The surface this binder covered had a helical side and a strand side. The helical side mixed hydrophobic side chains with charged ones, the strands offered a mostly hydrophobic patch, and a short acidic loop lay at the edge. It belonged to a DUF982 domain-containing protein from Hyphomicrobiales, and the binder was a nanobody of 126 residues. Every structure and every change in binding you will meet here was computed rather than measured.

The target sequence: MGRRFDLKHQDRALKVCVLAVDEAWEFWLCEQGRQLALGARLMIDDAVKAWRAGTEDPFGAACRAIHERLIRGEIVLPDAGDRPLCPE

The starting nanobody: DVQLVESGGGLVQAGGSLRVSCAASGRTRSIQIMGWFRQAPGKEREFVAAIIWSGGSTYYADSVKGRFTISRDSAKNTVYLQMNSLKPEDTAVYYCAAFVRVGPPNVDRPSDYDYWGQGTQVTVSS

Backbone model:
């Protein structure tokens, strides 16, 4: 159902898990199978338009944007603890 | 799994109208995009129309824009294709397809759709 992308930030091993929610694909930053933060929300319609235009890979672009925001300290990453499990 | 059953095909004269339906059953909550494709004898299956399941945005092949309308009845888990101003070149088997994966959203690429109906024949006489 969802897609996963590995991401390393500082000394934490993260995954980006992609879930379909309503009209969007939500890219969640996960650690040890648990959801830490919503990194991006991509409207499915926008992704379809981008793909049909042939201008970019919308999944790759979203993951790069998430990684840049992490580097800039724009996403707060709590400890995994008792946070919700990633679906799947 | 998702099962798709098309209905409503038939013979119609050029300039006429016809509505085909696709009833979805099974794990329908996993459906993200529904599409209509068609295949004429001796040709490859081609994209006709798609609808985003939750938001209702629609996409059409250039050859059918302004003539065909894709729509959804969420209560019945059914997708419709209203075909107006039909031409002989619209003659084909029309297939309903469901996109349930999270991945590159090639709405116009048949190989990216996960489930398919059996097809319904539409024949447009001149």

Residues are numbered sequentially along each chain, not by an antibody scheme. At the outset, the binder's CDR2 faced the target's acidic loop and the helix around Asp45. CDR3 stretched from Val18 and Trp25 on the strands to Trp51 and Arg52 on the helix, and CDR1 reached Ala20 and Trp25. Each candidate was built on, and compared with, the best design so far, which we will call the template.

## Candidate 1: V107W

We begin in CDR3, where the binder's Val107 rested against the target's Val48 and Arg52. As far as predicted binding went, the swap V107W was detrimental. The candidate could not be placed reliably on the target, so there were no new contacts to read. Perhaps an indole was too bulky to lie so close to the helix.

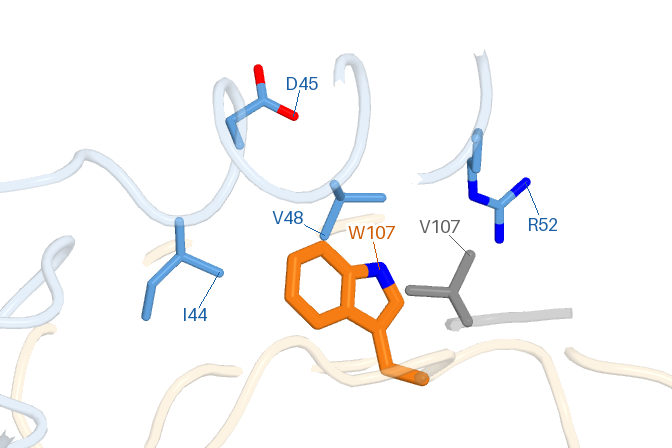
V107W beside target Ile44, Asp45, Val48 and Arg52, with the old side chain gray, the new one orange and the target's residues blue. The close-ups each come from a single predicted structure, whose polar contacts are dashed; the text goes by what most predictions agree on, which may be fewer bonds.

## Candidate 2: V102F

Val102, also in CDR3, sat among the target's Gly2, Val18, Trp25 and Phe59. When the binder took on V102F, the result was a predicted loss of binding, and its position on the target became uncertain. Phenylalanine kept the hydrophobic character, so the likelier trouble was fitting a large, flat ring into that patch.

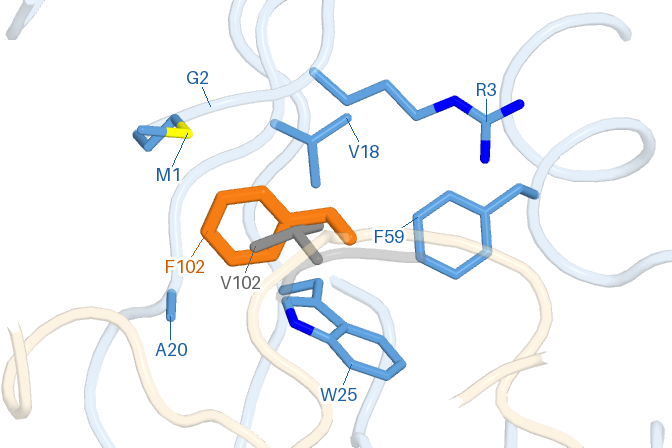
V102F with target Gly2, Val18, Trp25 and Phe59.

## Candidate 3: G55A and Y59S

Two CDR2 swaps came together, G55A and Y59S. Gly55 only grazed the target's Glu23, while Tyr59 hydrogen-bonded to Asp45 and lay against Val48 and Arg52. The binder bearing both was predicted to engage the target less tightly than the template did, and no dependable arrangement emerged. Losing the tyrosine's ring and reach was a plausible cause, but we cannot separate the two swaps.

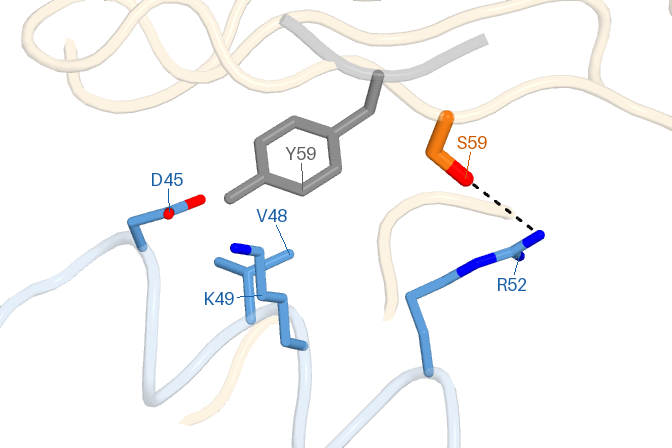
Y59S with target Asp45, Val48, Lys49 and Arg52.

## Candidate 4: Y59V

Here Y59V alone replaced that same tyrosine, the partner of the target's Asp45, Val48 and Arg52. Predicted binding deteriorated, again without a trustworthy model of the complex. Valine has no hydroxyl, and like serine it is short. Both results suggested that this position needed a side chain long enough to lie across the helix.

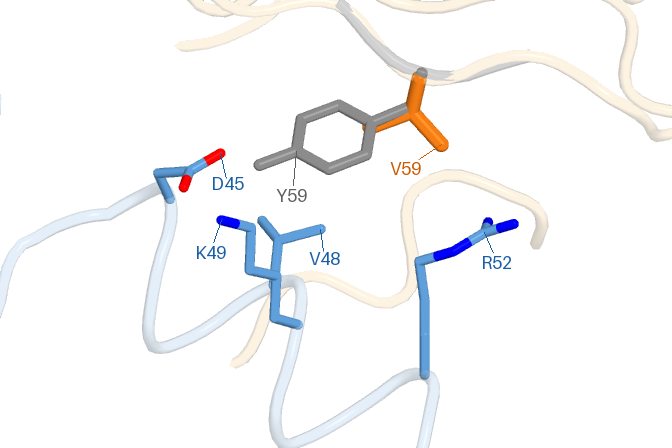
Y59V, laid onto the earlier design's pose, with target Asp45, Val48, Lys49 and Arg52.

## Candidate 5: V102N

V102N put an amide in place of the valine that met the target's Gly2, Val18, Trp25 and Phe59. It yielded a binder expected to grip less firmly than the template, with its placement unresolved. Asparagine is close to valine in size, which pointed to polarity: an amide gives up its water and gets little back from hydrophobic neighbours.

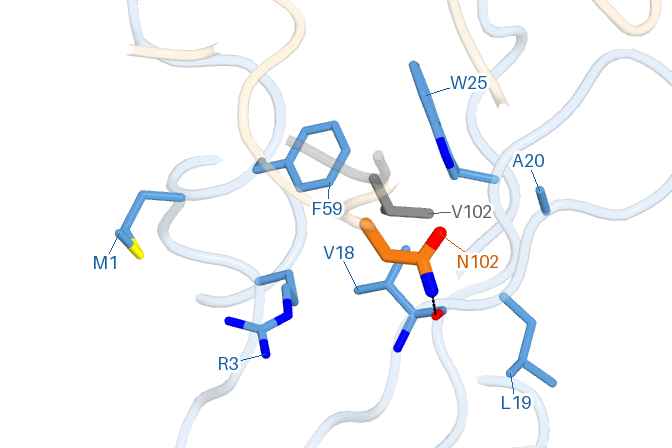
V102N with target Val18, Ala20, Trp25 and Phe59.

## Candidate 6: S54R and D108Q

This candidate paired S54R in CDR2 with D108Q in CDR3. Ser54 touched the target's Glu23 and hydrogen-bonded to the backbone of Asp22 and Glu23, and Asp108 formed a salt bridge with Arg52. At a quick look, the pair seemed neutral for predicted binding.

Arg54 leaned on Asp22 without the serine's hydrogen bonds, Gln108 just brushed Arg52, and the binder's Gln32 left Ala20. A positive charge near the acidic loop may have offset the lost salt bridge, or neither swap may have mattered much. The template stayed as it was.

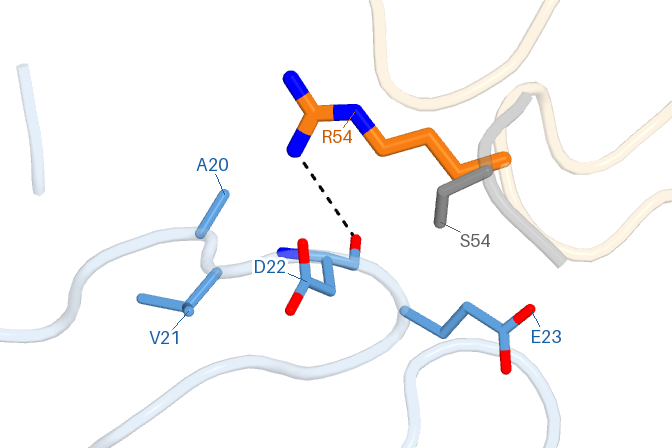
S54R with target Ala20, Val21, Asp22 and Glu23.

## Candidate 7: S57M

Ser57 in CDR2 made only faint contact with the target's Asp45. For predicted binding, the swap S57M was detrimental, and the model did not settle on a credible complex. A long, nonpolar side chain was probably a poor neighbour for that carboxylate.

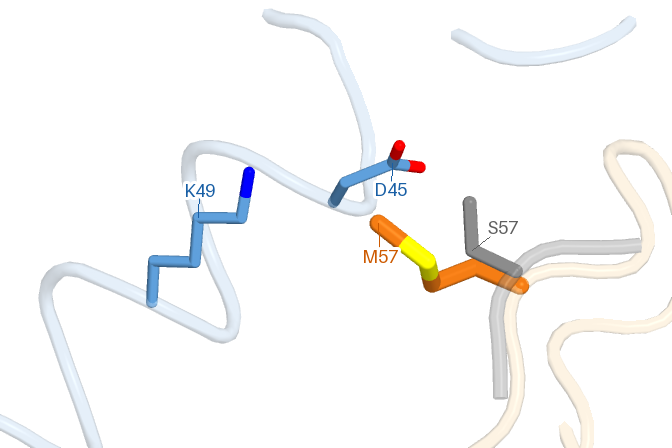
S57M with target Asp45 and Lys49.

## Candidate 8: G55S

G55S gave a side chain to the CDR2 glycine that skimmed the target's Glu23. Once the binder took it on, the result was an improvement in predicted binding. Ser55 hydrogen-bonded to the target's Asp45, although the binder's Gln32 lost its contact with Ala20. A small hydroxyl suits a carboxylate, adding a donor with little bulk, and that likely explained the gain. This candidate became the template.

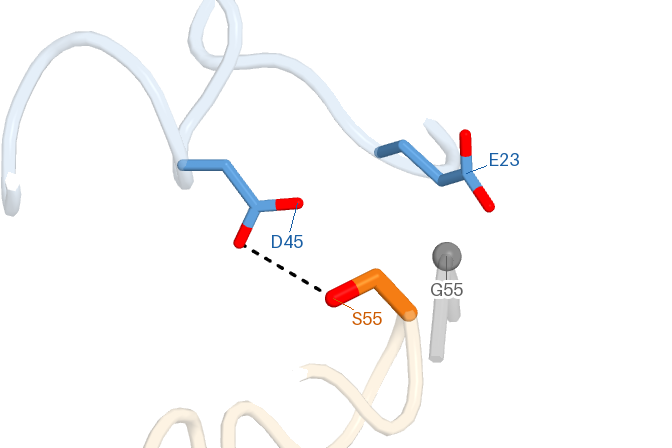
G55S with target Glu23 and Asp45.

## Candidate 9: V107W

V107W returned, now in the presence of Ser55, with Val107 still against the target's Val48 and Arg52. This binder was predicted to engage the target far less tightly than the template did. Once more it had no reliable placement. Seeing this on two backgrounds strengthened the inference that tryptophan did not fit here.

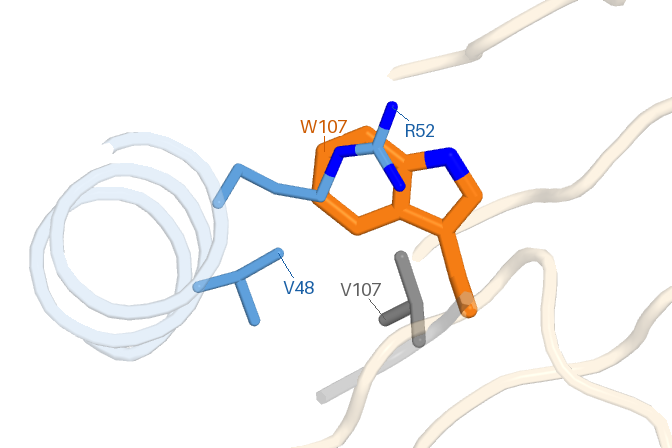
V107W with target Val48 and Arg52.

## Candidate 10: V102L

In the new template, Val102 touched the target's Val18, Trp25 and Phe59. After V102L, predicted binding remained comparable. Leu102 kept Val18 and Trp25, gave up Phe59 and reached Met1 and Leu19, while the backbone of the binder's Tyr60 gained a hydrogen bond to Arg52. The patch apparently accepted a slightly larger aliphatic side chain, trading one contact for another. The swap was not carried forward.

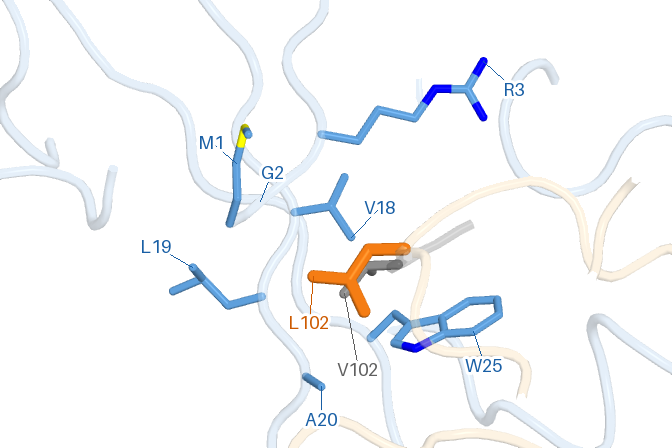
V102L with target Met1, Val18, Leu19 and Trp25.

## Candidate 11: N106P

Asn106 in CDR3 lay against the target's Trp51. N106P yielded a binder expected to grip about as firmly as the template. Proline held the same contact, and the binder's Ile52 picked up the target's Asp45 and Val48. The asparagine's amide therefore seemed dispensable, but with no net gain the template was unchanged.

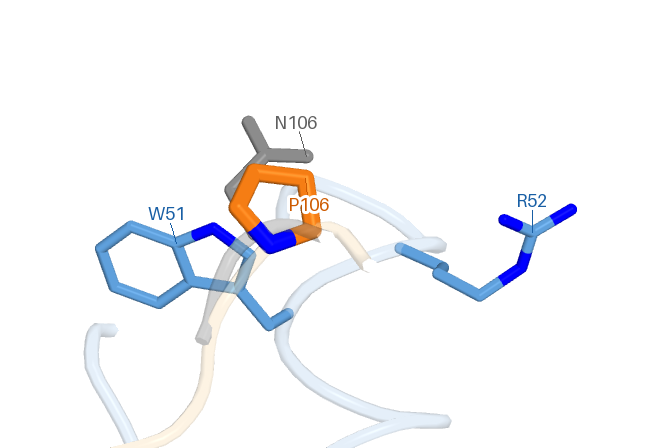
N106P with target Trp51 and Arg52.

## Candidate 12: Q32Y and P104W

Next came Q32Y in CDR1 together with P104W in CDR3. Gln32 hydrogen-bonded to the target's Trp25, and Pro104 lightly touched Arg3 and Phe59. In short, the pair seemed to hurt predicted binding badly, leaving no believable arrangement to inspect. The cause could have been a lost hydrogen bond, a loop deprived of its proline, or crowding by either new ring.

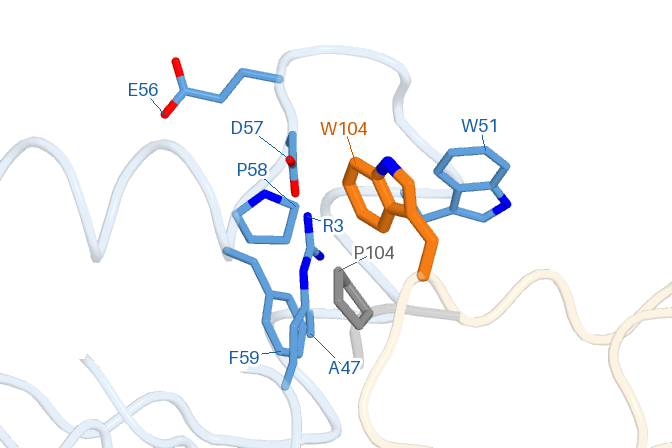
P104W with target Arg3, Trp51, Pro58 and Phe59.

## Candidate 13: P105E

Pro105 in CDR3 nestled against the target's Trp25 and Val48. As for predicted binding, P105E was detrimental, and where this candidate would sit was unclear. The likely problem was a carboxylate among hydrophobic side chains, where shedding water is costly.

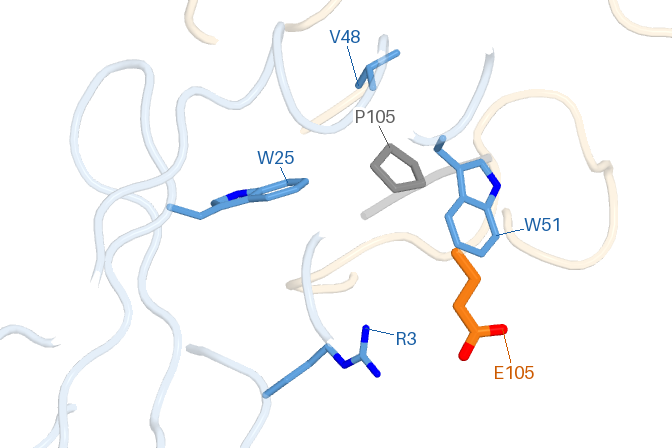
P105E, laid onto the earlier design's pose, with target Arg3, Trp25, Val48 and Trp51.

## Candidate 14: P105I

P105I replaced that same proline beside the target's Trp25 and Val48. With this swap, the result was a large improvement in predicted binding, and the candidate became the template.

Ile105 lay against the target's Trp51, and the interface shifted around it. The binder's Ile52 gained Val48, Tyr59 gained Lys49, and the Tyr60 backbone hydrogen-bonded to Arg52. Meanwhile Asn106 eased away from Trp51, and Val107 from Val48 and Arg52. Given the glutamate result, the position seemed to want a hydrophobic side chain rather than proline's rigidity. The loop may have reseated, since the contacts alone did not explain so large a gain.

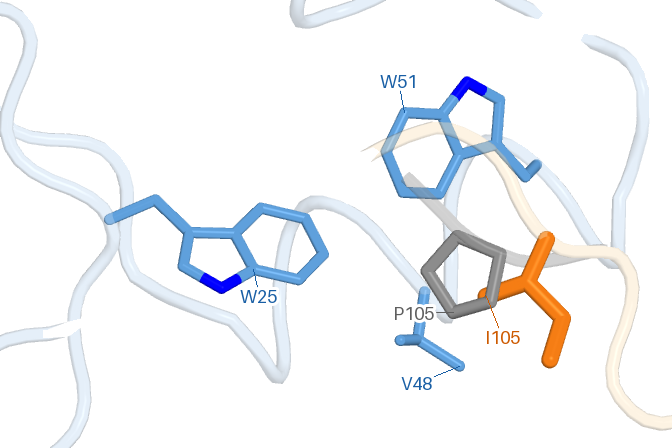
P105I with target Trp25, Val48 and Trp51.

## Candidate 15: V102I and N106L

V102I and N106L arrived together in CDR3. Val102 contacted the target's Gly2, Val18, Trp25 and Phe59, while Asn106 by now only skirted Trp51 and Arg52. The binder bearing both was predicted to engage the target more tightly than the template did, and both were carried forward.

Ile102 kept Val18, Trp25 and Phe59, and exchanged Gly2 for Leu19 and Ala20. Leu106 settled against Trp51 and Arg52, with a backbone hydrogen bond to the latter. The binder's Val107 regained Arg52, while Tyr59 lost Lys49 and Tyr60 lost its hydrogen bond. Fuller hydrophobic contact on both sides of the site was a reasonable explanation, though neither swap was tested alone.

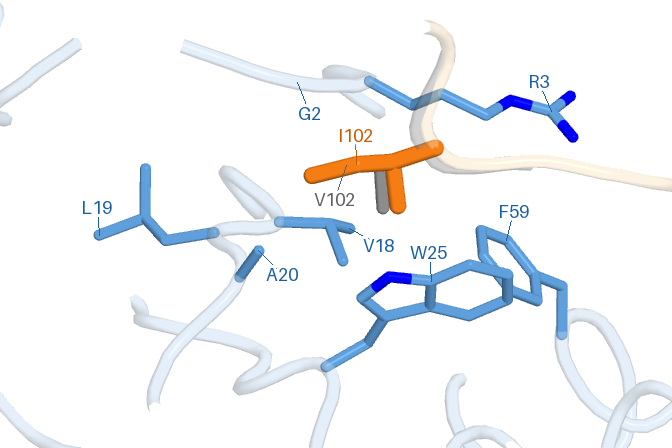
V102I with target Val18, Leu19, Ala20, Trp25 and Phe59.

## Candidate 16: S57Y

S57Y replaced a serine that, in this template, hydrogen-bonded to the target's Asp45. Predicted binding deteriorated sharply, and the complex could not be modelled with any assurance. Tyrosine also has a hydroxyl, but holds it much farther from the backbone. Together with the methionine result, this suggested there was room only for a small side chain.

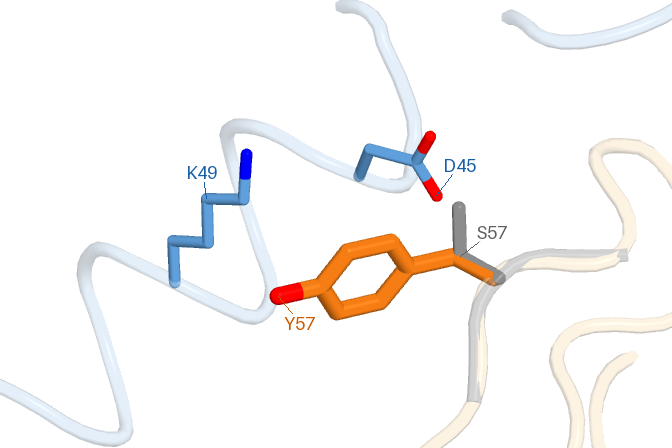
S57Y, laid onto the earlier design's pose, with target Asp45 and Lys49.

## What this target wanted

The best design was candidate 15, carrying G55S, V102I, P105I and N106L. It was predicted to bind far better than the starting nanobody, with moderate confidence in the modelled interface.

Its sequence: DVQLVESGGGLVQAGGSLRVSCAASGRTRSIQIMGWFRQAPGKEREFVAAIIWSSGSTYYADSVKGRFTISRDSAKNTVYLQMNSLKPEDTAVYYCAAFVRIGPILVDRPSDYDYWGQGTQVTVSS

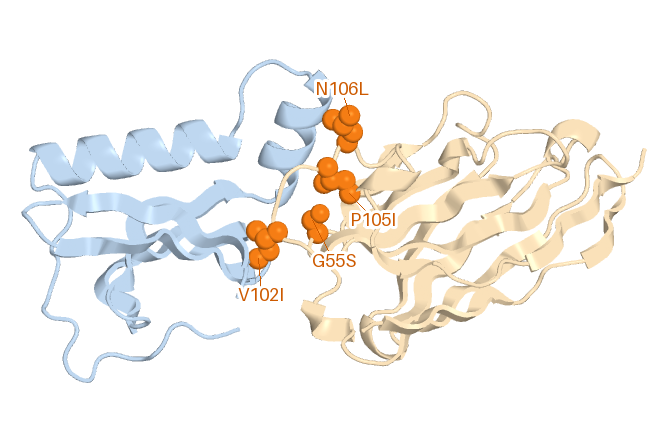
The whole final complex, with the target pale blue, the binder pale orange and the side chains that differ from the start as orange spheres.

In CDR3, the predictions favored medium-sized aliphatic side chains. Binder position 102 covered the target's Val18, Trp25 and Phe59 with valine or isoleucine, and leucine was tolerated. Pro104 and Leu106 met Trp51, and Leu106 and Val107 met Arg52. Isoleucine at 105 gave the largest predicted step, although it showed no clear target contact in the final model, so its role may have been to shape the loop.

In CDR2, they favored small hydroxyls at 55 and 57, both bonded to the target's Asp45, and tyrosine at 59 across Val48 and Arg52. Ile52 and Ser54 filled out that side. Elsewhere, the binder's Gln32 kept its hydrogen bond to Trp25 and Asp108 its salt bridge to Arg52, though neither was tested alone.

What the predictions advised against was a large aromatic at 102 or 107, an amide at 102, a negative charge at 105, a long side chain at 57 or a short one at 59, and the pairing of Q32Y with P104W.